# Nanobody mutations against a YdhG-like protein

The target is a bacterial YdhG-like domain-containing protein: MTRYIMTEAEKENLINLLDSLVMAAVPKASKVAKYGGTLYTLKPDEKEGQFCGVFPYKAHVQLSFAHGASLDDPDGLLEGGGKFRRHLTYKSTDDVDANVVKRFCKAAIKL

The starting nanobody, numbered sequentially along its chain, is: QVQLVESGGGLVQPGRSLRLSCAASGYIKNINTMAWYRQAPGKQRELVASIFGKNYTVYADSVKGRFTISRDNGKNTVYLQMNSLKPEDTAVYYCNVNANHYWGQGTQVTVSS

Predicted complex (target, then binder):
């Protein structure tokens, strides 16, 4: 019986892929290292400028949207039950839909 | 120590082409992403193009269709073919490996009539 275990290398690959997609969607974003991951912001001196972040966990990586509850999500892809934050959960690079990431990032900076 | 060395920059007329190269010296254990960023005077550095693995490419909207990123399989070299250059492409172009872990010193591209 084979289980898929996310190694540090697989986690780094997923983080780097997500970083490329966020930066392609918002090429002028600034990156801030925080909470063990990367925050992406258009206003690095202000909390309100944060639009998303990539955060690694033990067995997955999350792409979190600071105001994800306000994003249009007709296909119900965003996860989370909090007041503001929503996220996408990834366990491998094969799980990543580039168009979905790009769409949410571009929507997030318009809020 | 890893060094990233860019080459191929210069002064060109609008509509012309340039090809940038970036070679990594030294050992990088797990190269999975290579990218080009640019910074114009007085502006923030911005992504131009990125290549993940061997052939997964990502482009900023402003360069799509004009620029092509590629890498040499089996070597730590990334290229940027820049066609149909415009004055607004004028910037210092920086090579990047693994999402900001390694940066080059930059090469100047100037597009001027």
């Amino acid at each position: 019986m084979t289980r898929y275990i996310m190694t540090e290398a697989e986690k780094e690959n997923l983080i780097n892929l997500l970083d490329s997609l966020v930066m392609a969607a918002v090429p002028k974003a600034s990156k801030v290292a925080k909470y063990g991951g990367t925050l992406y912001t258009l206003k690095p001196d202000e909390k309100e400028g944060q639009f998303c972040g990539v955060f690694p966990y033990k067995a997955h990586v999350q792409l979190s949207f600071a105001h994800g509850a306000s994003l249009d999500d007709p296909d119900g892809l965003l996860e989370g039950g909090g007041k503001f934050r929503r996220h996408l959960t990834y366990k491998s690079t094969d799980d990543v839909d580039a168009n979905v990431v790009k769409r949410f990032c571009k929507a997030a900076i318009k809020l | 120590q890893v060094q990233l060395v860019e080459s191929g920059g210069g002064l060109v007329q609008p509509g012309r082409s340039l090809r940038l190269s970036c070679a990594a010296s030294g050992y990088i254990k797990n190269i999975n992403t290579m990218a080009w960023y640019r910074q114009a005077p007085g502006k923030q550095r911005e992504l131009v193009a990125s290549i993940f693995g061997k052939n997964y490419t990502v482009y900023a909207d402003s360069v799509k269709g004009r620029f092509t990123i590629s890498r040499d399989n089996g070597k730590n070299t990334v290229y940027l073919q820049m066609n149909s250059l415009k004055p607004e492409d004028t910037a210092v172009y920086y090579c990047n490996v693994n999402a900001n872990h390694y940066w080059g010193q930059g090469t100047q591209v100037t597009v001027s009539s």

All structures and effects on binding here are computed predictions, not measurements.

## F to Y at position 52, N to D at position 98

The binder's F52, in CDR2, rests against target N13, L17 and T93, while its N98, in CDR3, grazes target N16. Introduce these mutations and you get a steep decline in predicted binding. No reliable complex emerges, and neither the added hydroxyl nor the added charge can be singled out.

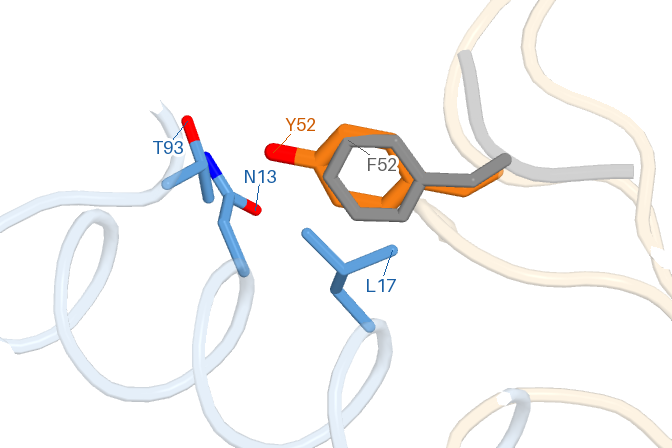
F to Y at position 52 near target N13, L17 and T93, with the old side chain gray, the new one orange and target residues blue. Here and below, any dashes link polar atoms that lie close in one sampled model; the description keeps to bonds found in a majority of the models.

## F to Y at position 52, N to S at position 98

The same ring changes, while the asparagine near target N16 becomes a small, neutral serine. Taken together, these appear to strongly disfavor modelled binding. Placement is again uncertain, casting suspicion on the shared tyrosine, though losing N98 is also common to both mutants.

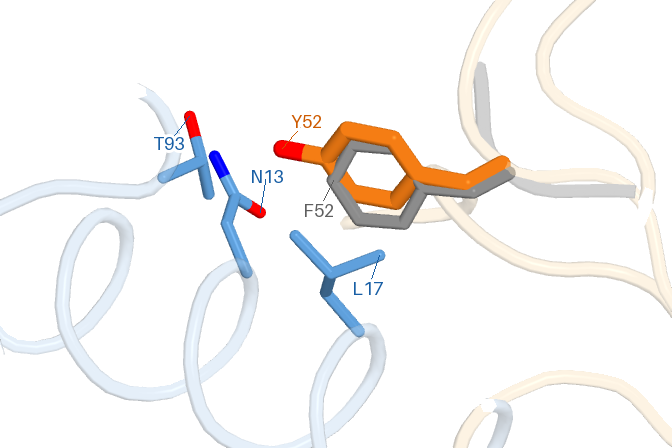
F to Y at position 52 beside target N13, L17 and T93.

## T to S at position 33

T33, in the binder's CDR1, brushes target N16 and S20. This mutant is predicted to badly underperform the incumbent, still the starting design. It cannot be placed reliably, and such faint contacts do not explain why one methyl group matters.

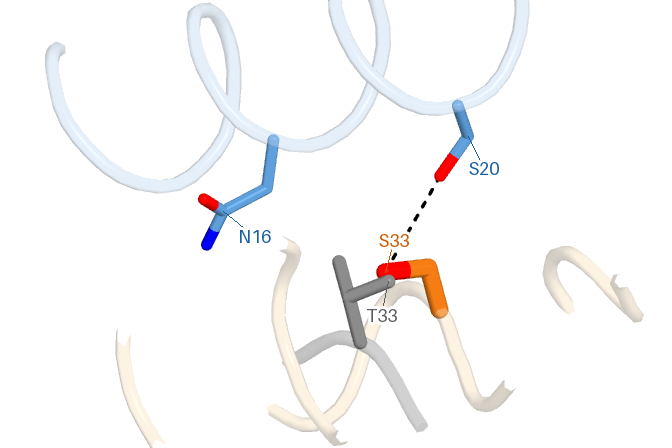
T to S at position 33 near target N16 and S20.

## S to N at position 50, N to G at position 98

Binder S50 hydrogen-bonds to target S20, and N98 skims target N16. The predicted call: far worse. The binding mode is unresolved. Asparagine may be too long for serine's bond, or glycine may loosen CDR3.

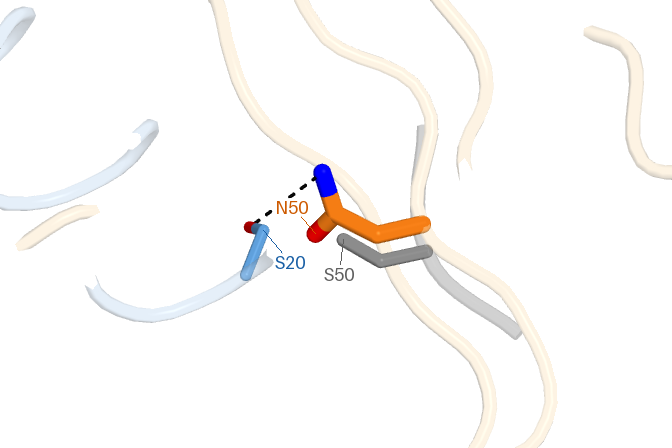
S to N at position 50 beside target S20.

## Y to W at position 56, V to M at position 58

In CDR2, binder Y56 leans on target L17 and V58 on target L21. Enlarge both and predicted binding falls sharply. The model finds no trustworthy arrangement, perhaps because these helical leucines leave little room for larger partners.

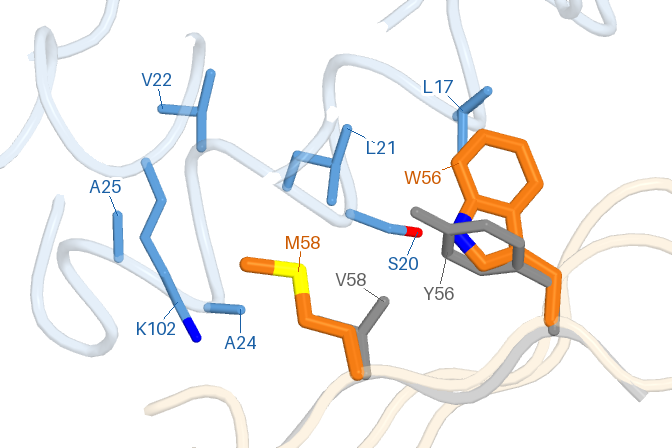
Y to W at position 56 and V to M at position 58, overlaid on the incumbent's pose near target L17, S20 and L21.

## Y to M at position 56

Here only the binder's ring against target L17 changes. On its own, methionine appears to strongly disfavor computed binding. With no dependable pose, we can only infer that a flexible hydrophobic chain is a poor substitute for tyrosine's flat ring and hydroxyl.

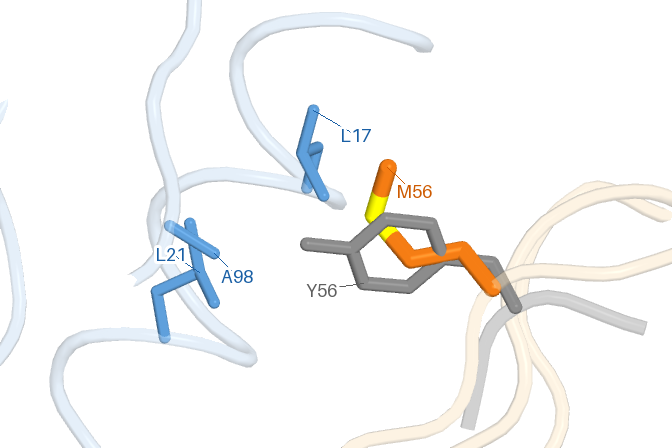
Y to M at position 56 near target L17, L21 and A98.

## N to S at position 30, N to R at position 100

Binder N30 lies at the fringe of target A9, E12 and N13, while N100 touches and hydrogen-bonds to target K31. This mutant trails the incumbent badly in predicted binding. Its position is uncertain. Arginine might repel K31, but serine could also contribute.

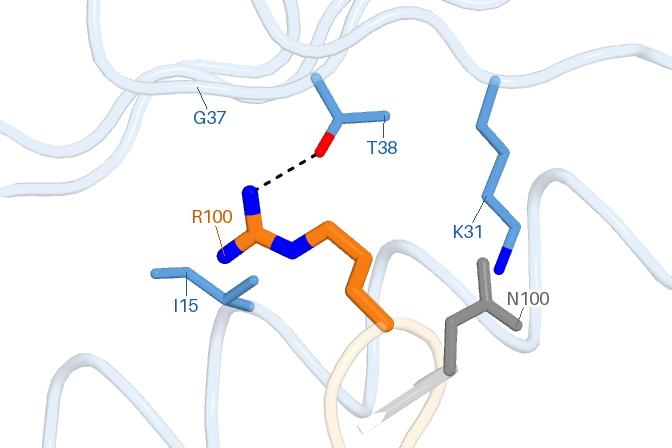
N to R at position 100 near target I15, K31, G37 and T38.

## N to L at position 32, T to L at position 33

Binder N32 sits against target N13 and N16 and hydrogen-bonds to both, while T33 brushes N16 and S20. The predicted call: worse.

L32 now contacts target E12 and N13, and L33 contacts N16 and S20. However, position 32's hydrogen bonds vanish, as do binder S50's bond to S20 and binder D61's salt bridge with target K106. The added packing apparently cannot repay these polar losses.

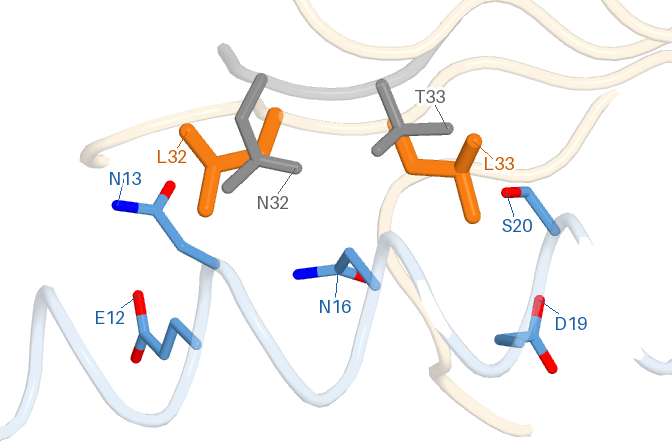
N to L at position 32 and T to L at position 33 near target E12, N13, N16 and S20.

## Y to M at position 56, N to F at position 98

Binder Y56 covers target L17, and N98 lies at the edge of N16. Make both mutations and you get a large drop in expected binding. No convincing complex forms. Methionine already does this alone, so we learn little about phenylalanine.

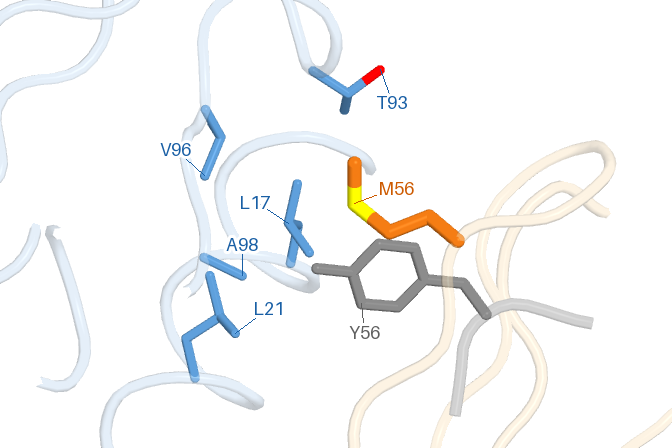
Y to M at position 56 near target L17, L21 and V96.

## N to M at position 32

This time the binder's hydrogen-bonding partner for target N13 and N16 changes alone. Methionine appears to disfavor predicted binding. It keeps only a contact with N13, although binder T33 settles against N16. As with leucine, the likely cost is a nonpolar side chain facing polar amides.

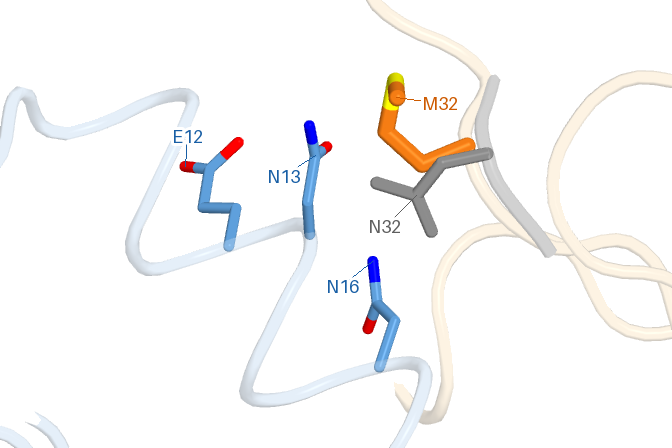
N to M at position 32 near target E12, N13 and N16.

## N to Y at position 30

Binder N30 makes only glancing contact with target A9, E12 and N13. The tyrosine mutant is predicted to fall far short of the incumbent. It has no reliable placement; a bulky ring may not fit beside this helix.

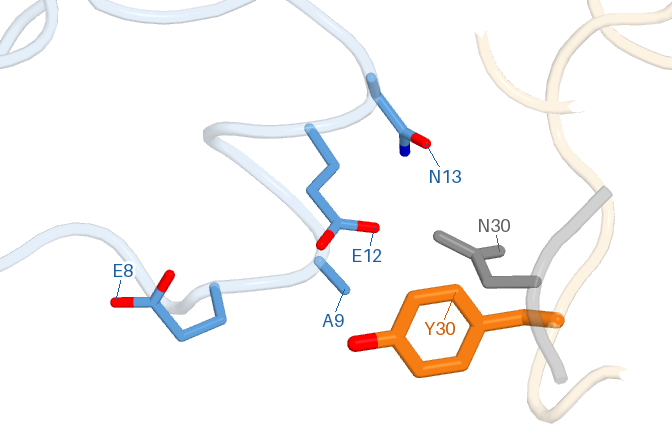
N to Y at position 30 near target E8, A9, E12 and N13.

## T to K at position 33

Binder T33 lies just within reach of target N16 and S20. The computed call: far worse. The complex is ill-defined, possibly because a long, charged side chain is hard to accommodate here.

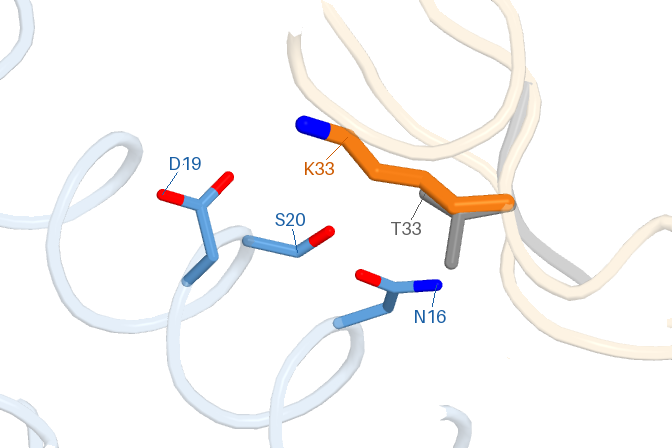
T to K at position 33, overlaid on the incumbent's pose near target N16, D19 and S20.

## Y to W at position 59

Binder Y59, in CDR2, grazes target A24 and K102. Introduce tryptophan and you get an improvement in predicted binding, making this mutant the incumbent. W59 only skims A24, but binder K64 no longer lies close to target K102. Relief of that like-charge pairing may explain the gain.

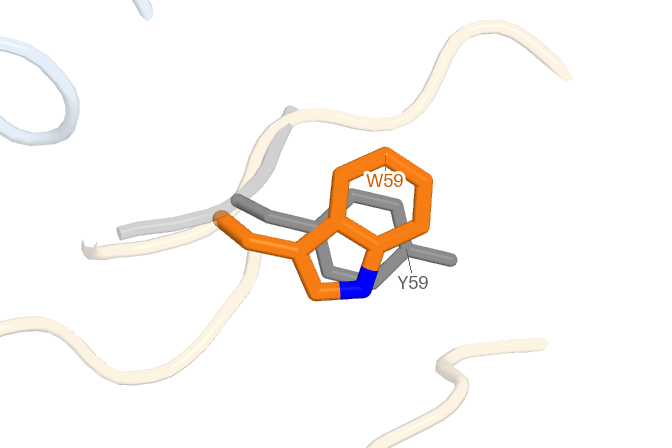
Y to W at position 59, with no target residue close enough to draw.

## N to K at position 32, N to S at position 98

In the new incumbent, binder N32 hydrogen-bonds to target N13 and N16, and N98 to target E12. Together, the mutations appear to strongly disfavor modelled binding. No dependable pose remains. Disturbing both hydrogen-bonding sites is a plausible cause, with neither isolated.

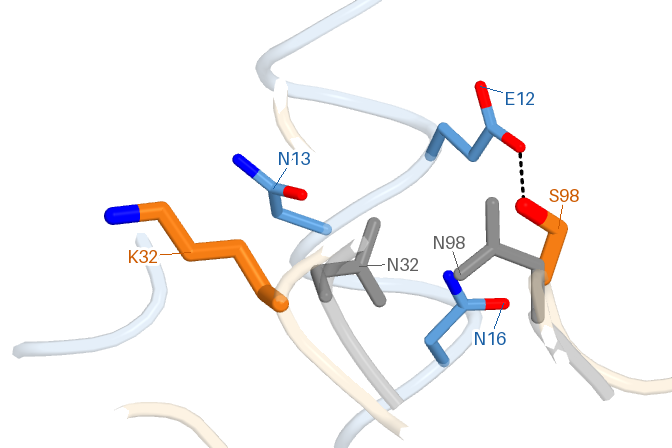
N to K at position 32 and N to S at position 98 near target E12, N13 and N16.

## F to H at position 52, W to Y at position 59

Binder F52 rests on target N13, L17 and T93, while W59, skimming A24, reverts to tyrosine. This mutant outperforms the incumbent in predicted binding and replaces it.

H52 lies against target N16 and L17 and hydrogen-bonds to S20, and binder L47 and V58 gain contacts with S20 and L21, respectively. Meanwhile, binder N32 loses its bond to N16, binder Y37 loses one to target K31, and the K64–K102 pairing returns.

Histidine is now the only difference from the start, so it earns the credit for the gain over that design. Its compact, polar ring probably suits a helix face mixing leucine with polar residues.

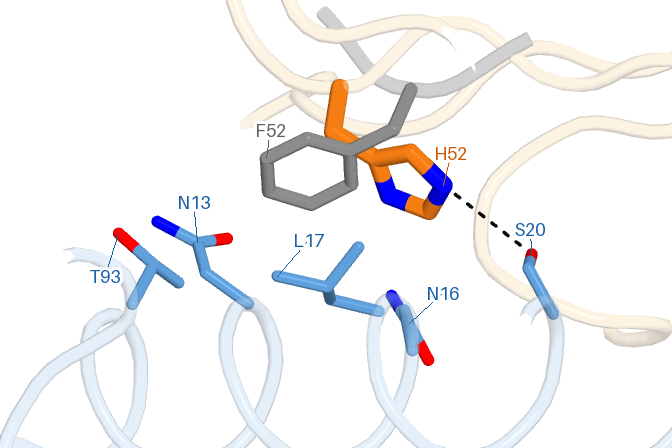
F to H at position 52 near target N13, N16, L17, S20 and T93.

## T to W at position 33, Y to V at position 56

Binder T33 now sits against target N16, and Y56 against L17. The predicted call: far worse. W33 keeps N16 and hydrogen-bonds to S20, but V56 scarcely reaches L17, and binder L47 loses target A24. Lost hydrophobic contact may outweigh the new bond.

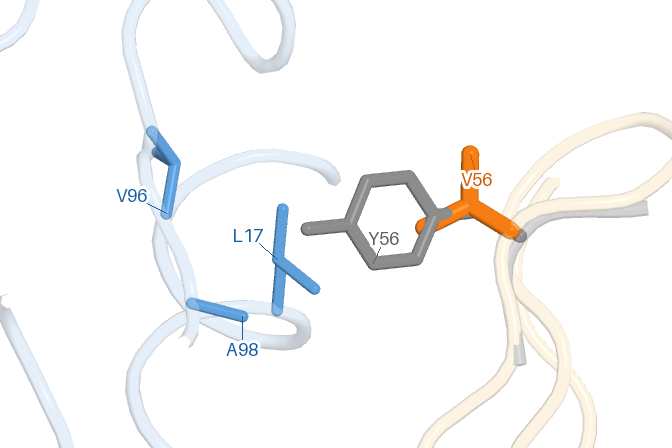
Y to V at position 56 near target L17, V96 and A98.

## S to R at position 50

Binder S50 supplies a hydrogen bond to target S20. Put arginine there and expected binding declines steeply. The nanobody has no clear placement. Together with the asparagine mutant, this suggests a site with room for only a short side chain.

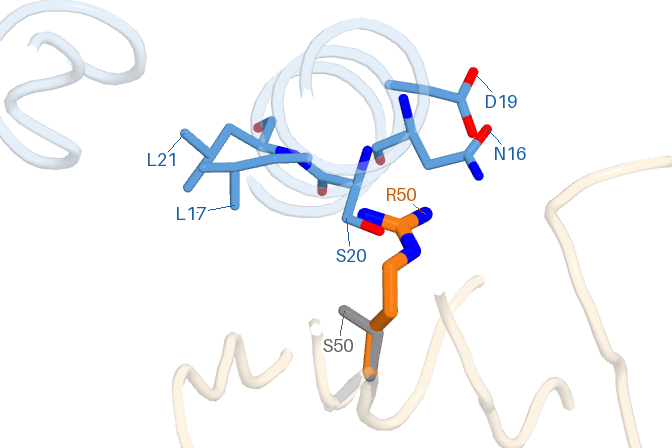
S to R at position 50, overlaid on the incumbent's pose near target N16, L17, D19 and S20.

## T to S at position 33, N to L at position 98

Binder T33 contacts target N16, which binder N98 only grazes. Taken together, the mutations appear to favor predicted binding, and both enter the incumbent.

S33 and L98 both press against N16, while H52 lets go of it. Binder N30 gains hydrogen bonds to target E12 and N13. Leucine may fill space beside the smaller serine, but neither is isolated here. Serine alone fares badly in the starting design, so context evidently matters.

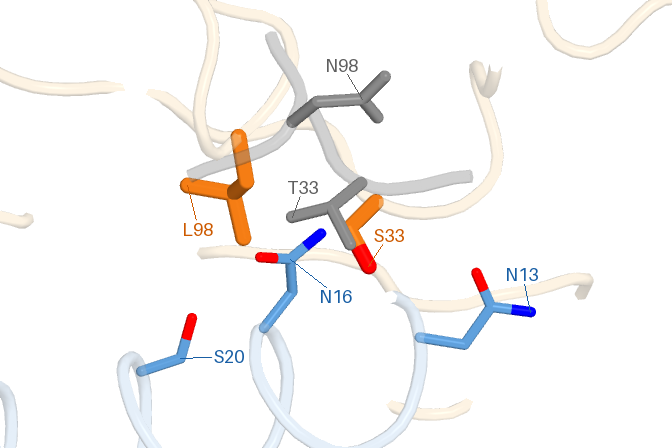
T to S at position 33 and N to L at position 98 near target N13, N16 and S20.

## H to Y at position 52, L to N at position 98

Binder H52 contacts target L17 and hydrogen-bonds to S20, while L98 rests on N16. This mutant is predicted to bind far worse than the incumbent. No reliable complex emerges. Every mutant with Y52 fares this way, though always with another change alongside.

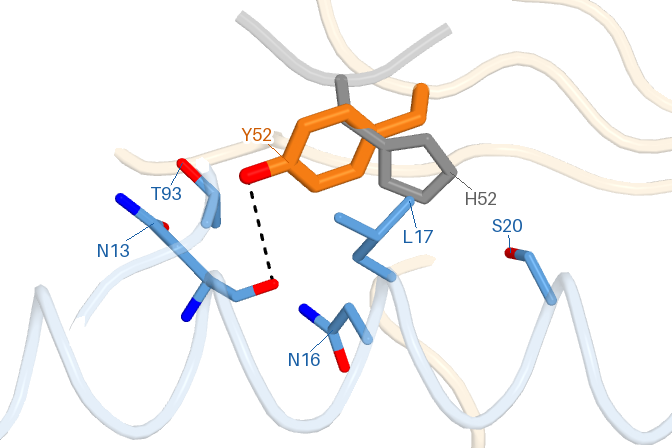
H to Y at position 52 near target N13, N16, L17, S20 and T93.

## The best design

The best design carries T to S at position 33, F to H at position 52 and N to L at position 98. Its interface is confidently modelled, and its predicted binding is far better than the start's.

Its sequence is: QVQLVESGGGLVQPGRSLRLSCAASGYIKNINSMAWYRQAPGKQRELVASIHGKNYTVYADSVKGRFTISRDNGKNTVYLQMNSLKPEDTAVYYCNVLANHYWGQGTQVTVSS

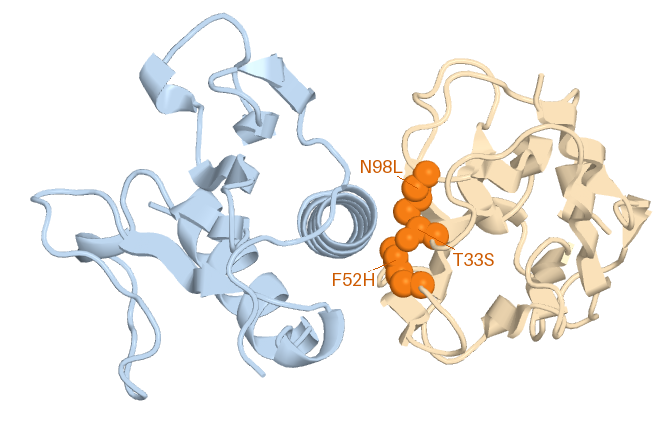
The final complex, with the target pale blue, the binder pale orange and side chains that differ from the start as orange spheres.

## What this target wants

The predictions favor a close fit along the target helix from E12 to A24. At its polar end, they favor binder N30 hydrogen-bonding to E12 and N13, N32 against N13, and small S33 paired with hydrophobic L98 against N16. At target S20, they favor compact hydrogen-bonding partners, S50 and H52.

Hydrophobic contact comes from binder Y56 on L17, V58 on L21, and framework L47 on M23 and A24. Y56 also hydrogen-bonds to the backbone of target V96, and binder D61 forms a salt bridge with K106. The like-charge pairing of binder K64 with target K102 remains a possible weakness.

The predictions argue against a bulky ring at binder position 30, nonpolar replacements at 32, long side chains at 33 or 50, and giving up Y56. They also disfavor tyrosine at 52, although it is never tested alone.